Biochemist: An exposed tryptophan stands out on a loop of this target, a DUF3795 domain-containing protein from Bacillota. The binder is an antibody Fv.

The target sequence: MEKIIAACGNDCMACPRYVAHPCEKTDEQLRHTAELWMKIGYRDHIVTNEEISCRGCKPENWCRYQVVKCCQDRGITTCADCQEYPCDNMKECFQVTKSFEPKCREVCTEEEYLQLKRAFFEKEENLGRLLR

The starting design: VH: DVQLQESGPSLVKPSQTLSLTCSVTGDSNIEDHWSWIRKFPGNRLEYMGYVNDEGITFYNPSLKSRISITRDTSKNQYYLDLNSVTTEDTATYYCANIGEGYWGQGTLVTVSA VL: DIVLTQSPATLSVTPGNSVSLSCRASQSIDEYLHWYQQKSHESPRLLIKAASILMSGIPSRFSGSGSGTDFTLSINSVETEDFGMYFCQQVKNLPLTFGGGTKLEIK

Structure prediction before any mutation:
Amino acid sequence: MEKIIAACGNDCMACPRYVAHPCEKTDEQLRHTAELWMKIGYRDHIVTNEEISCRGCKPENWCRYQVVKCCQDRGITTCADCQEYPCDNMKECFQVTKSFEPKCREVCTEEEYLQLKRAFFEKEENLGRLLR
Amino acid sequence: DVQLQESGPSLVKPSQTLSLTCSVTGDSNIEDHWSWIRKFPGNRLEYMGYVNDEGITFYNPSLKSRISITRDTSKNQYYLDLNSVTTEDTATYYCANIGEGYWGQGTLVTVSA
Amino acid sequence: DIVLTQSPATLSVTPGNSVSLSCRASQSIDEYLHWYQQKSHESPRLLIKAASILMSGIPSRFSGSGSGTDFTLSINSVETEDFGMYFCQQVKNLPLTFGGGTKLEIK
């Protein structure tokens, strides 16, 4: 059960948007992800396969919490490596994620929900494992 | 819990640029997708375009190159610029996250000499 | 552009009766249609997402059905606060488009 933990604790291995090796996706899989993103409210419409595809977070990407940029500026890989962890910014990130999870349950199949849970709703648990 | 508020001028002269700001407060999804929509007199709604959390934009071809939608991630603000306005651009302008059902109150912009 | 045609343009109803509002798309949009309510001097309120998903906080007397090109918003036992404009919106293809609206008014 291999994981690809992002700076914020997301698991890119489970993320339906992540297309970098070894998570290559078919056009049909990306189409399904675009439909799912509209259904859960992450997008206003069915976006293109190019727009839904993700190759990982970069410092120049917009992110409300600016986690990748913060980690880069501090010379660390994830927030688990930060002396201030869990900072107020990360506590807010965890809380917002927790508040969105029920909304996903309302519209997801069981399989979709479990995938999103592994990908997005276990940030704190994933970072906690790295602390050990 | 998300709140949107449009701000900007209520009166703009023809040929000028209409500039509006959308301010977003409260809990927001990390994967945001923010749109501008306008409602003309007579209840016709027009989708103008969006910007997303990765800086990707879409502009309705009906607006050609007159439209620009930008963002300032440090302020959680989104901006609409509509160049070379005419009286046909008189409308109520909304910012919205359509997928989650969050709309601003709307701001009426009148284009008049 | 995908054209959405709403009918009727105006629908007069006595509170307590039930109504159905129609939205027809110029091409298939699968289930990717939203329904909004807009009262005077208010912003649109999302009622139904993706043809049939009732938004949290919307009364259960509202329901949506249809797929492909023909869609219906139903309101069982209309209440006085339900009067206003109703719009459909397709979310399958850019540019997103709205229907022309149905005005629901007291008979």

Structural biologist: That is Trp62, numbering sequentially along each chain. Binder residues carry VH or VL, and all others are the target's. Every structure and outcome here is a model's prediction, plausible but unconfirmed by measurement.

Biochemist: What does VH Glu54 to Phe do, together with VH Ile98 to Ser?

Structural biologist: The candidate ranks far worse, with no reliable pose. In the parent, VH Glu54 pairs with Arg17 and VH Ile98 rests against Asp44. Losing the charge or the bulk could be responsible.

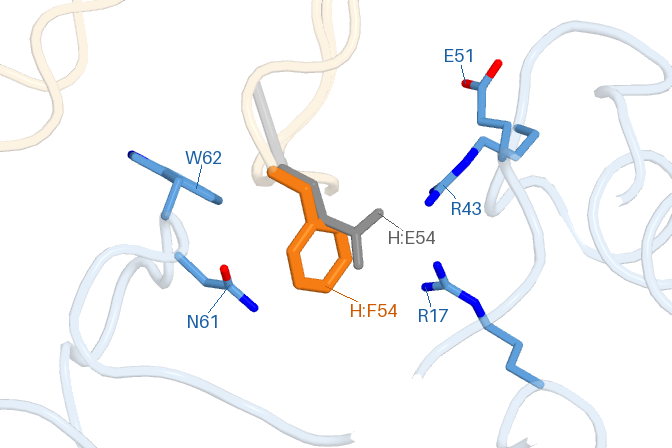
VH Glu54 to Phe, overlaid on the parent's pose near Arg17 and Trp62, with the old side chain gray, the new orange and target residues blue. Dashes in these pictures mark polar contacts in a single prediction; the discussion ignores those that don't recur across predictions.

Biochemist: And VH Ser35 to Gly?

Structural biologist: Predicted binding is essentially unchanged, so the parent stays. The serine's hydrogen bond to Asp44 goes, as does some nearby packing, while VL Glu31 gains a salt bridge to Lys39. That hydrogen bond appears dispensable.

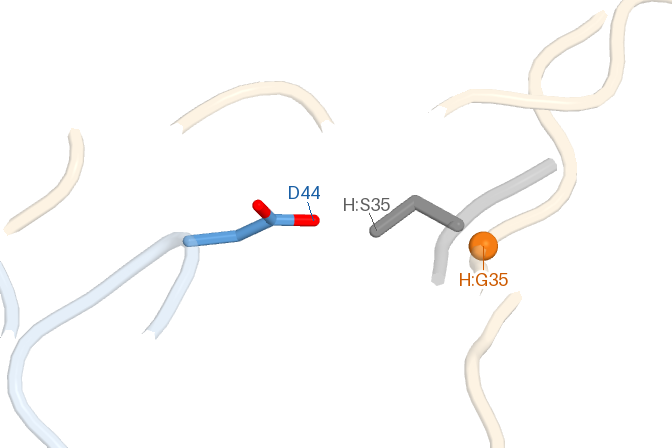
VH Ser35 to Gly beside Asp44.

Biochemist: How about VH Tyr50 to Ala with VH Gly99 to Trp?

Structural biologist: The pair is computed to be very unfavorable, leaving the pose uncertain. VH Tyr50 normally lies against His45 and hydrogen-bonds to Glu51, which alanine cannot reproduce. VH Gly99 only grazes Gly41, Arg43 and Asp44. This candidate cannot separate the effects.

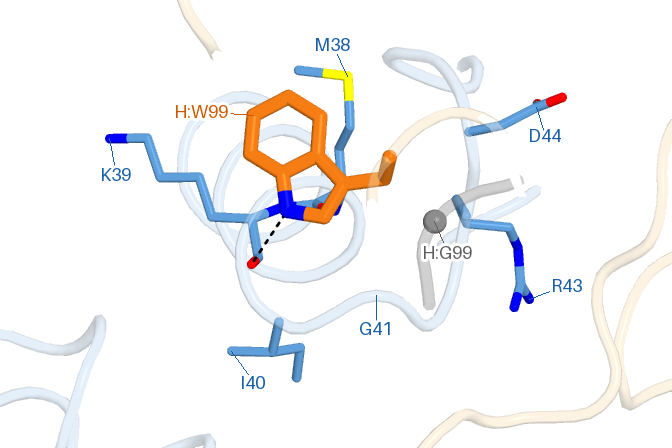
VH Gly99 to Trp near Gly41, Arg43 and Asp44.

Biochemist: What of VH Ile30 to Tyr and VH Glu100 to Asn?

Structural biologist: Predicted affinity is higher, and this becomes the parent. The isoleucine touches Tyr65, whereas the tyrosine settles against Tyr42 and Phe100, an aromatic patch well suited to a ring. VH Asn100 trades the salt bridge with Lys103 for a hydrogen bond to the Gly41 backbone. Either mutation may contribute.

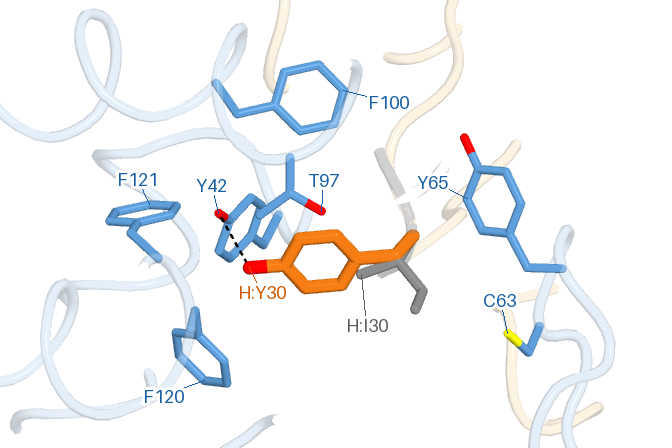
VH Ile30 to Tyr among Tyr42, Tyr65 and Phe100.

Biochemist: Suppose VH Asp53 goes to Val and VL Tyr32 to Arg?

Structural biologist: Predicted binding is much weaker, and no dependable pose emerges. Valine cannot keep the aspartate's salt bridge to Arg43. Arginine might pair with Glu35, but it replaces a ring that hydrogen-bonds to that residue and covers the greasy Met38 and Ile46. Which matters more is unclear.

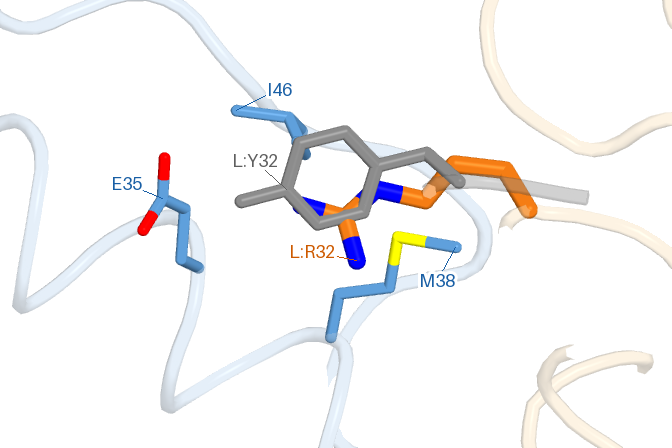
VL Tyr32 to Arg near Glu35, Met38 and Ile46.

Biochemist: And VH Asn29 to His?

Structural biologist: It ranks level with the parent, which stays. The side chain swaps contact with Phe100 for Val96, and VH Ser28 loses its hydrogen bond to Arg64, apparently at little net cost.

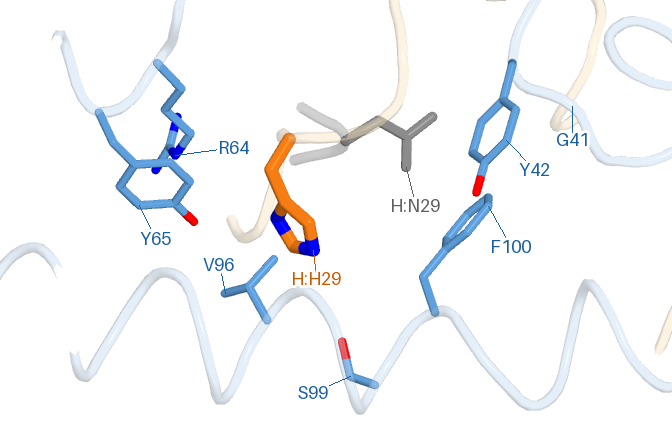
VH Asn29 to His near Val96 and Phe100.

Biochemist: What happens with VH Gly99 to Ala plus VH Asn100 to Tyr?

Structural biologist: Predicted affinity is lower. The alanine keeps the backbone hydrogen bond to Asp44 and adds packing. The tyrosine leans on Gly41 and Lys103 but lacks the asparagine's bond to the Gly41 backbone, and the VH Ser28 bond to Arg64 also goes. Perhaps extra contact cannot repay those polar losses.

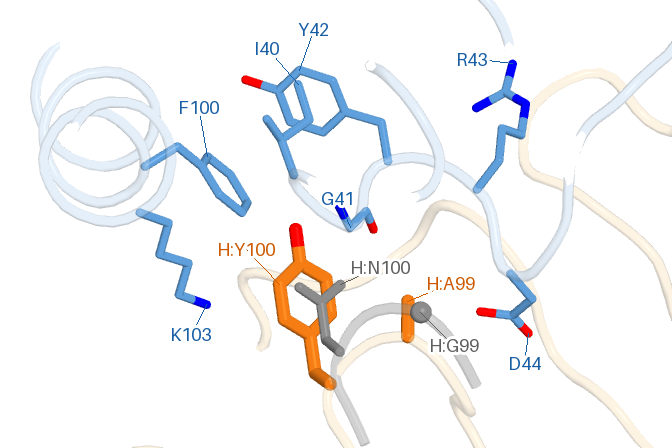
VH Gly99 to Ala and VH Asn100 to Tyr near Gly41, Asp44 and Lys103.

Biochemist: And VH Glu54 to Phe, now with VH Ile98 to Glu?

Structural biologist: This ranks far worse, without a trustworthy pose. The Arg17 salt bridge is again removed, and a negative charge replaces the isoleucine beside Asp44, where repulsion is plausible. Both candidates with VH Phe54 also change VH Ile98, so neither position can be singled out.

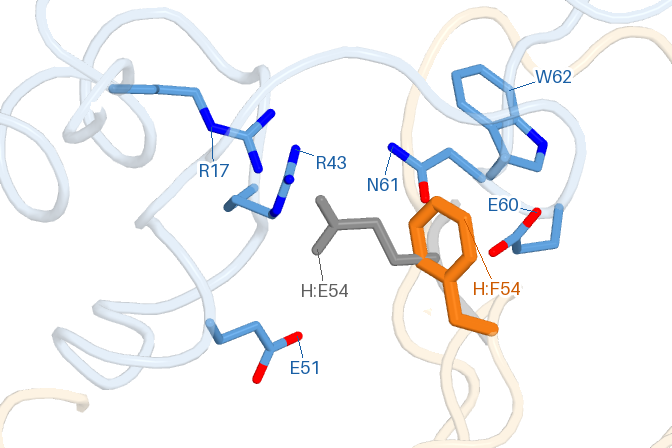
VH Glu54 to Phe near Arg17, Arg43 and Trp62.

Biochemist: What about VH Ser28 to Thr with VH Tyr50 to Phe?

Structural biologist: The pair is computed to be neutral and is not kept. Threonine preserves the hydrogen bond to Arg64, and phenylalanine still meets His45. The hydrogen bonds from VH Tyr50 and VH Asn52 to Glu51 vanish, along with the VH Asp53 salt bridge, suggesting that these polar links are expendable.

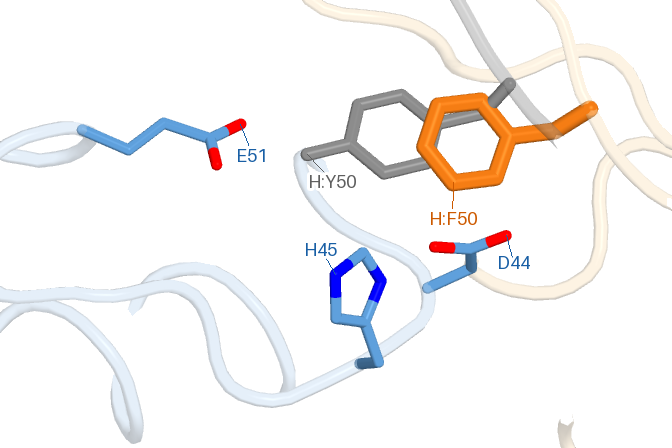
VH Tyr50 to Phe beside His45 and Glu51.

Biochemist: How does VH Gly99 to Trp fare with VL Tyr32 to Leu?

Structural biologist: Predicted binding holds about steady, so the parent remains. The tryptophan reaches Met38 and Lys39 and hydrogen-bonds to the Met38 backbone, while the leucine loses Glu35 and only brushes Met38 and Ile46. One may offset the other. Tryptophan evidently can fit here, which casts suspicion on VH Ala50 in the earlier pairing, though the surroundings differ.

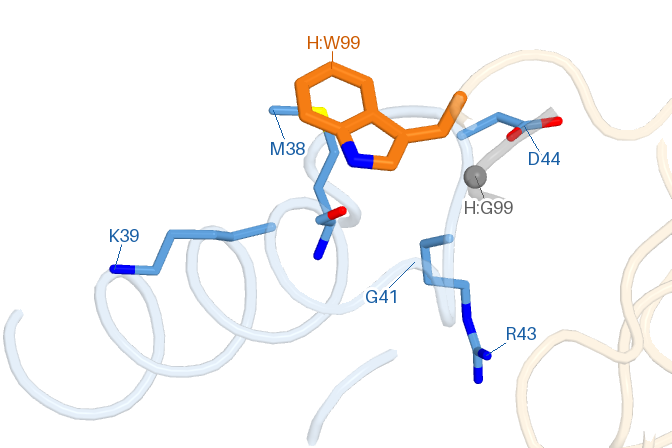
VH Gly99 to Trp near Met38, Lys39 and Asp44.

Biochemist: And VH Asn29 to Ser?

Structural biologist: Predicted affinity is much the same, and the parent stands. Serine touches Phe100 just as asparagine does. With histidine also tolerated, this position seems undemanding.

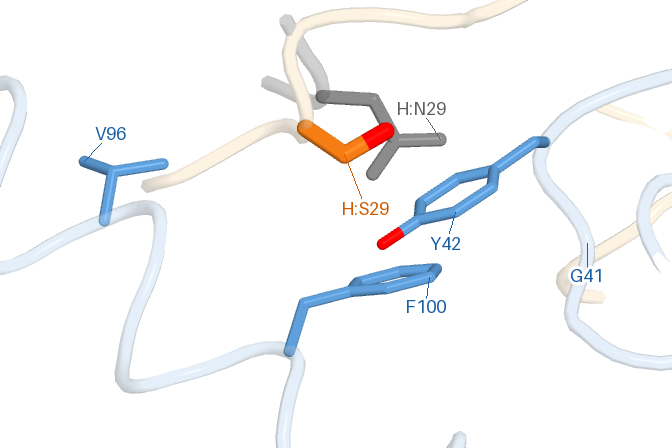
VH Asn29 to Ser beside Phe100.

Biochemist: What comes of VL Tyr32 to Phe and VL Asn93 to Gln?

Structural biologist: They rank better, and both carry forward. Phenylalanine gives up the hydrogen bond to Glu35 but still covers Glu35, Met38 and Ile46. Neither amide at VL position 93 makes lasting target contact. Elsewhere, VH Tyr30 gains a hydrogen bond to Thr97, but the bonds to Glu51 and the VH Asp53 salt bridge disappear, and VL Asp30 nears the like-charged Glu35. These mixed changes do not readily explain the gain.

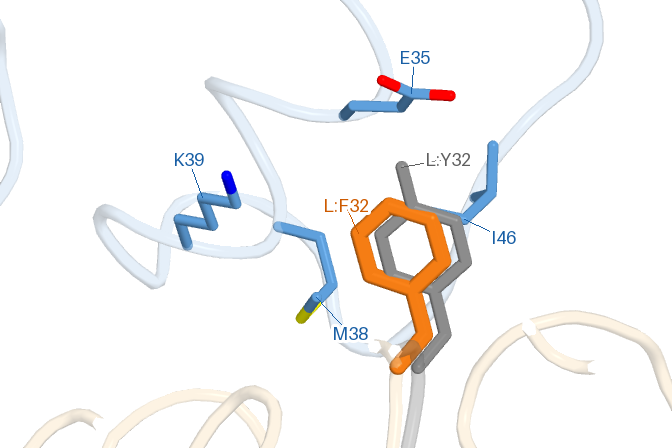
VL Tyr32 to Phe against Glu35, Met38 and Ile46.

Biochemist: And VH Ser28 to Pro with VL Lys49 to Met?

Structural biologist: Predicted binding is weaker. Proline, which has no backbone NH, loses the main-chain hydrogen bond to Arg64. Methionine touches Lys39 but cannot bond to its backbone as the lysine does. VH Tyr30 also leaves Thr97, and a new salt bridge from VH Asp27 to Arg64 apparently falls short of compensating.

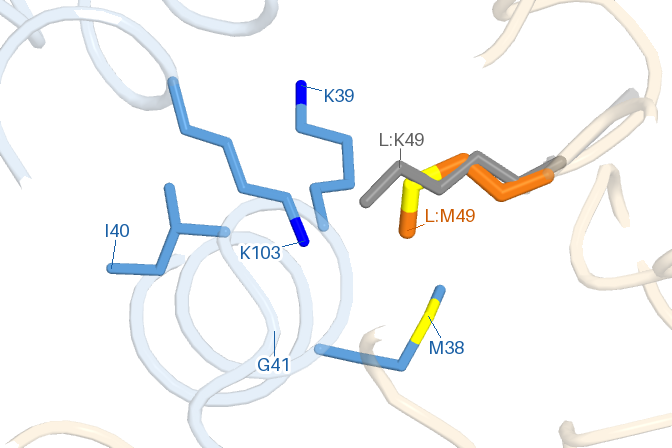
VL Lys49 to Met beside Lys39.

Biochemist: What about VH Asn97 to Gln with VL Phe32 to Leu?

Structural biologist: The combination is computed to be strongly unfavorable. Either amide merely skims Asp44, while leucine keeps Ile46 but loses Glu35 and Met38. The VL Glu31 salt bridge to Lys39 breaks too. Hydrogen bonds to Glu51 return without rescuing the candidate.

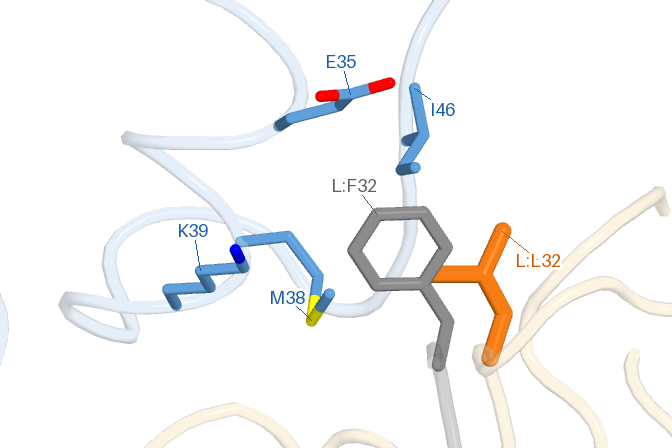
VL Phe32 to Leu near Glu35, Met38 and Ile46.

Biochemist: And VH Asp53 to Asn?

Structural biologist: Predicted affinity is higher, making this the new parent. Both side chains lie against Trp62, and VH His33 gains contact with His45. The aspartate has already lost its Arg43 partner in the parent, so a neutral amide may be easier to shelter against the tryptophan than an unpaired charge.

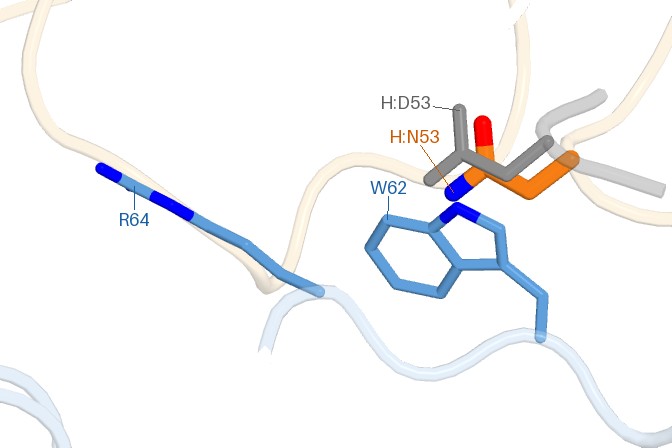
VH Asp53 to Asn near Trp62 and Arg64.

Biochemist: What does VL Phe32 to Leu do alone?

Structural biologist: It ranks worse and is dropped. Leucine again holds only Ile46, whereas the ring also spans Glu35 and Met38, so broad coverage seems to matter. That fits the idea that VH Trp99, by reaching Met38, makes up for leucine when they are paired.

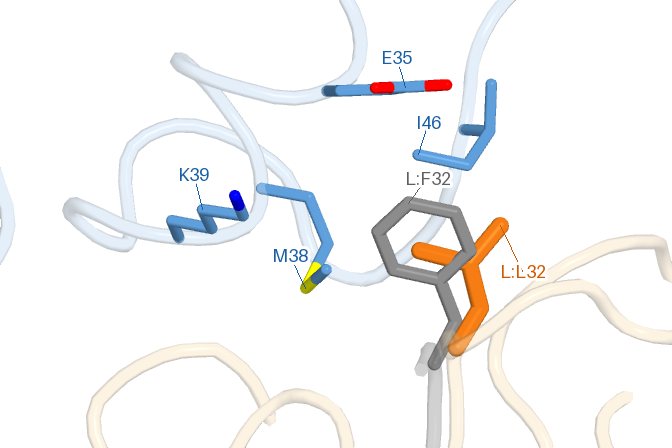
VL Phe32 to Leu beside Met38, Lys39 and Ile46.

Biochemist: Which design comes out best overall?

Structural biologist: The one carrying VH Tyr30, Asn53 and Asn100 with VL Phe32 and Gln93. It ranks far better than the start, and its interface is predicted with confidence.

Its sequence: VH: DVQLQESGPSLVKPSQTLSLTCSVTGDSNYEDHWSWIRKFPGNRLEYMGYVNNEGITFYNPSLKSRISITRDTSKNQYYLDLNSVTTEDTATYYCANIGNGYWGQGTLVTVSA VL: DIVLTQSPATLSVTPGNSVSLSCRASQSIDEFLHWYQQKSHESPRLLIKAASILMSGIPSRFSGSGSGTDFTLSINSVETEDFGMYFCQQVKQLPLTFGGGTKLEIK

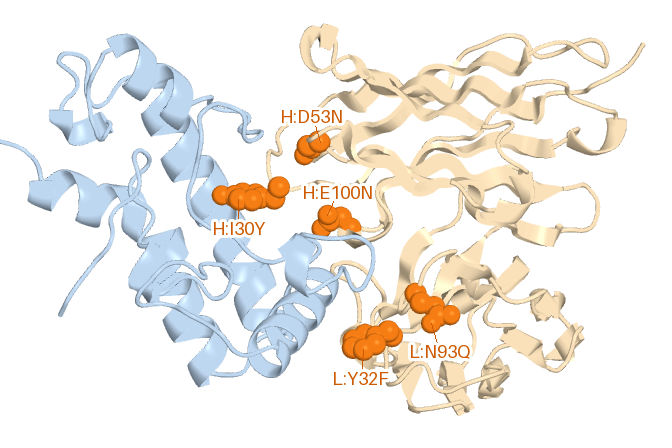
The final complex, with the target pale blue, the binder pale orange and side chains that differ from the start as orange spheres.

Biochemist: So what does this target want from a binder?

Structural biologist: The predictions favor aromatic rings on its hydrophobic patches: VL Phe32 over Met38 and Ile46, and VH Tyr30 against Tyr42 and Phe100, with a hydrogen bond to Thr97. They also favor neutral amides at VH position 53, against Trp62, and VH position 100, beside Gly41. The contributions of VH Tyr30 and VH Asn100 remain entangled.

Around these, the modelled interface rests on a ring at VH position 50 meeting His45, and on hydrogen bonds involving backbone atoms: VH Ile98 and Gly99 to Asp44, VH Ser28 to Arg64, VL Lys49 to Lys39 and VL Val91 to Ile46. Acidic VH Asp27, VH Asp32 and VL Glu31 meet Arg64, Arg43 and Lys39, respectively. VH positions 29 and 35 look tolerant, and bonds to Glu51 seem optional.

The clearest thing to avoid is shrinking VL Phe32 to leucine without other cover for Met38. With less certainty, since the evidence comes from paired mutations, the predictions also favor keeping VH Glu54 and Ile98, the VH position 50 ring and the backbone hydrogen bonds, and avoiding valine at VH position 53 or arginine at VL position 32.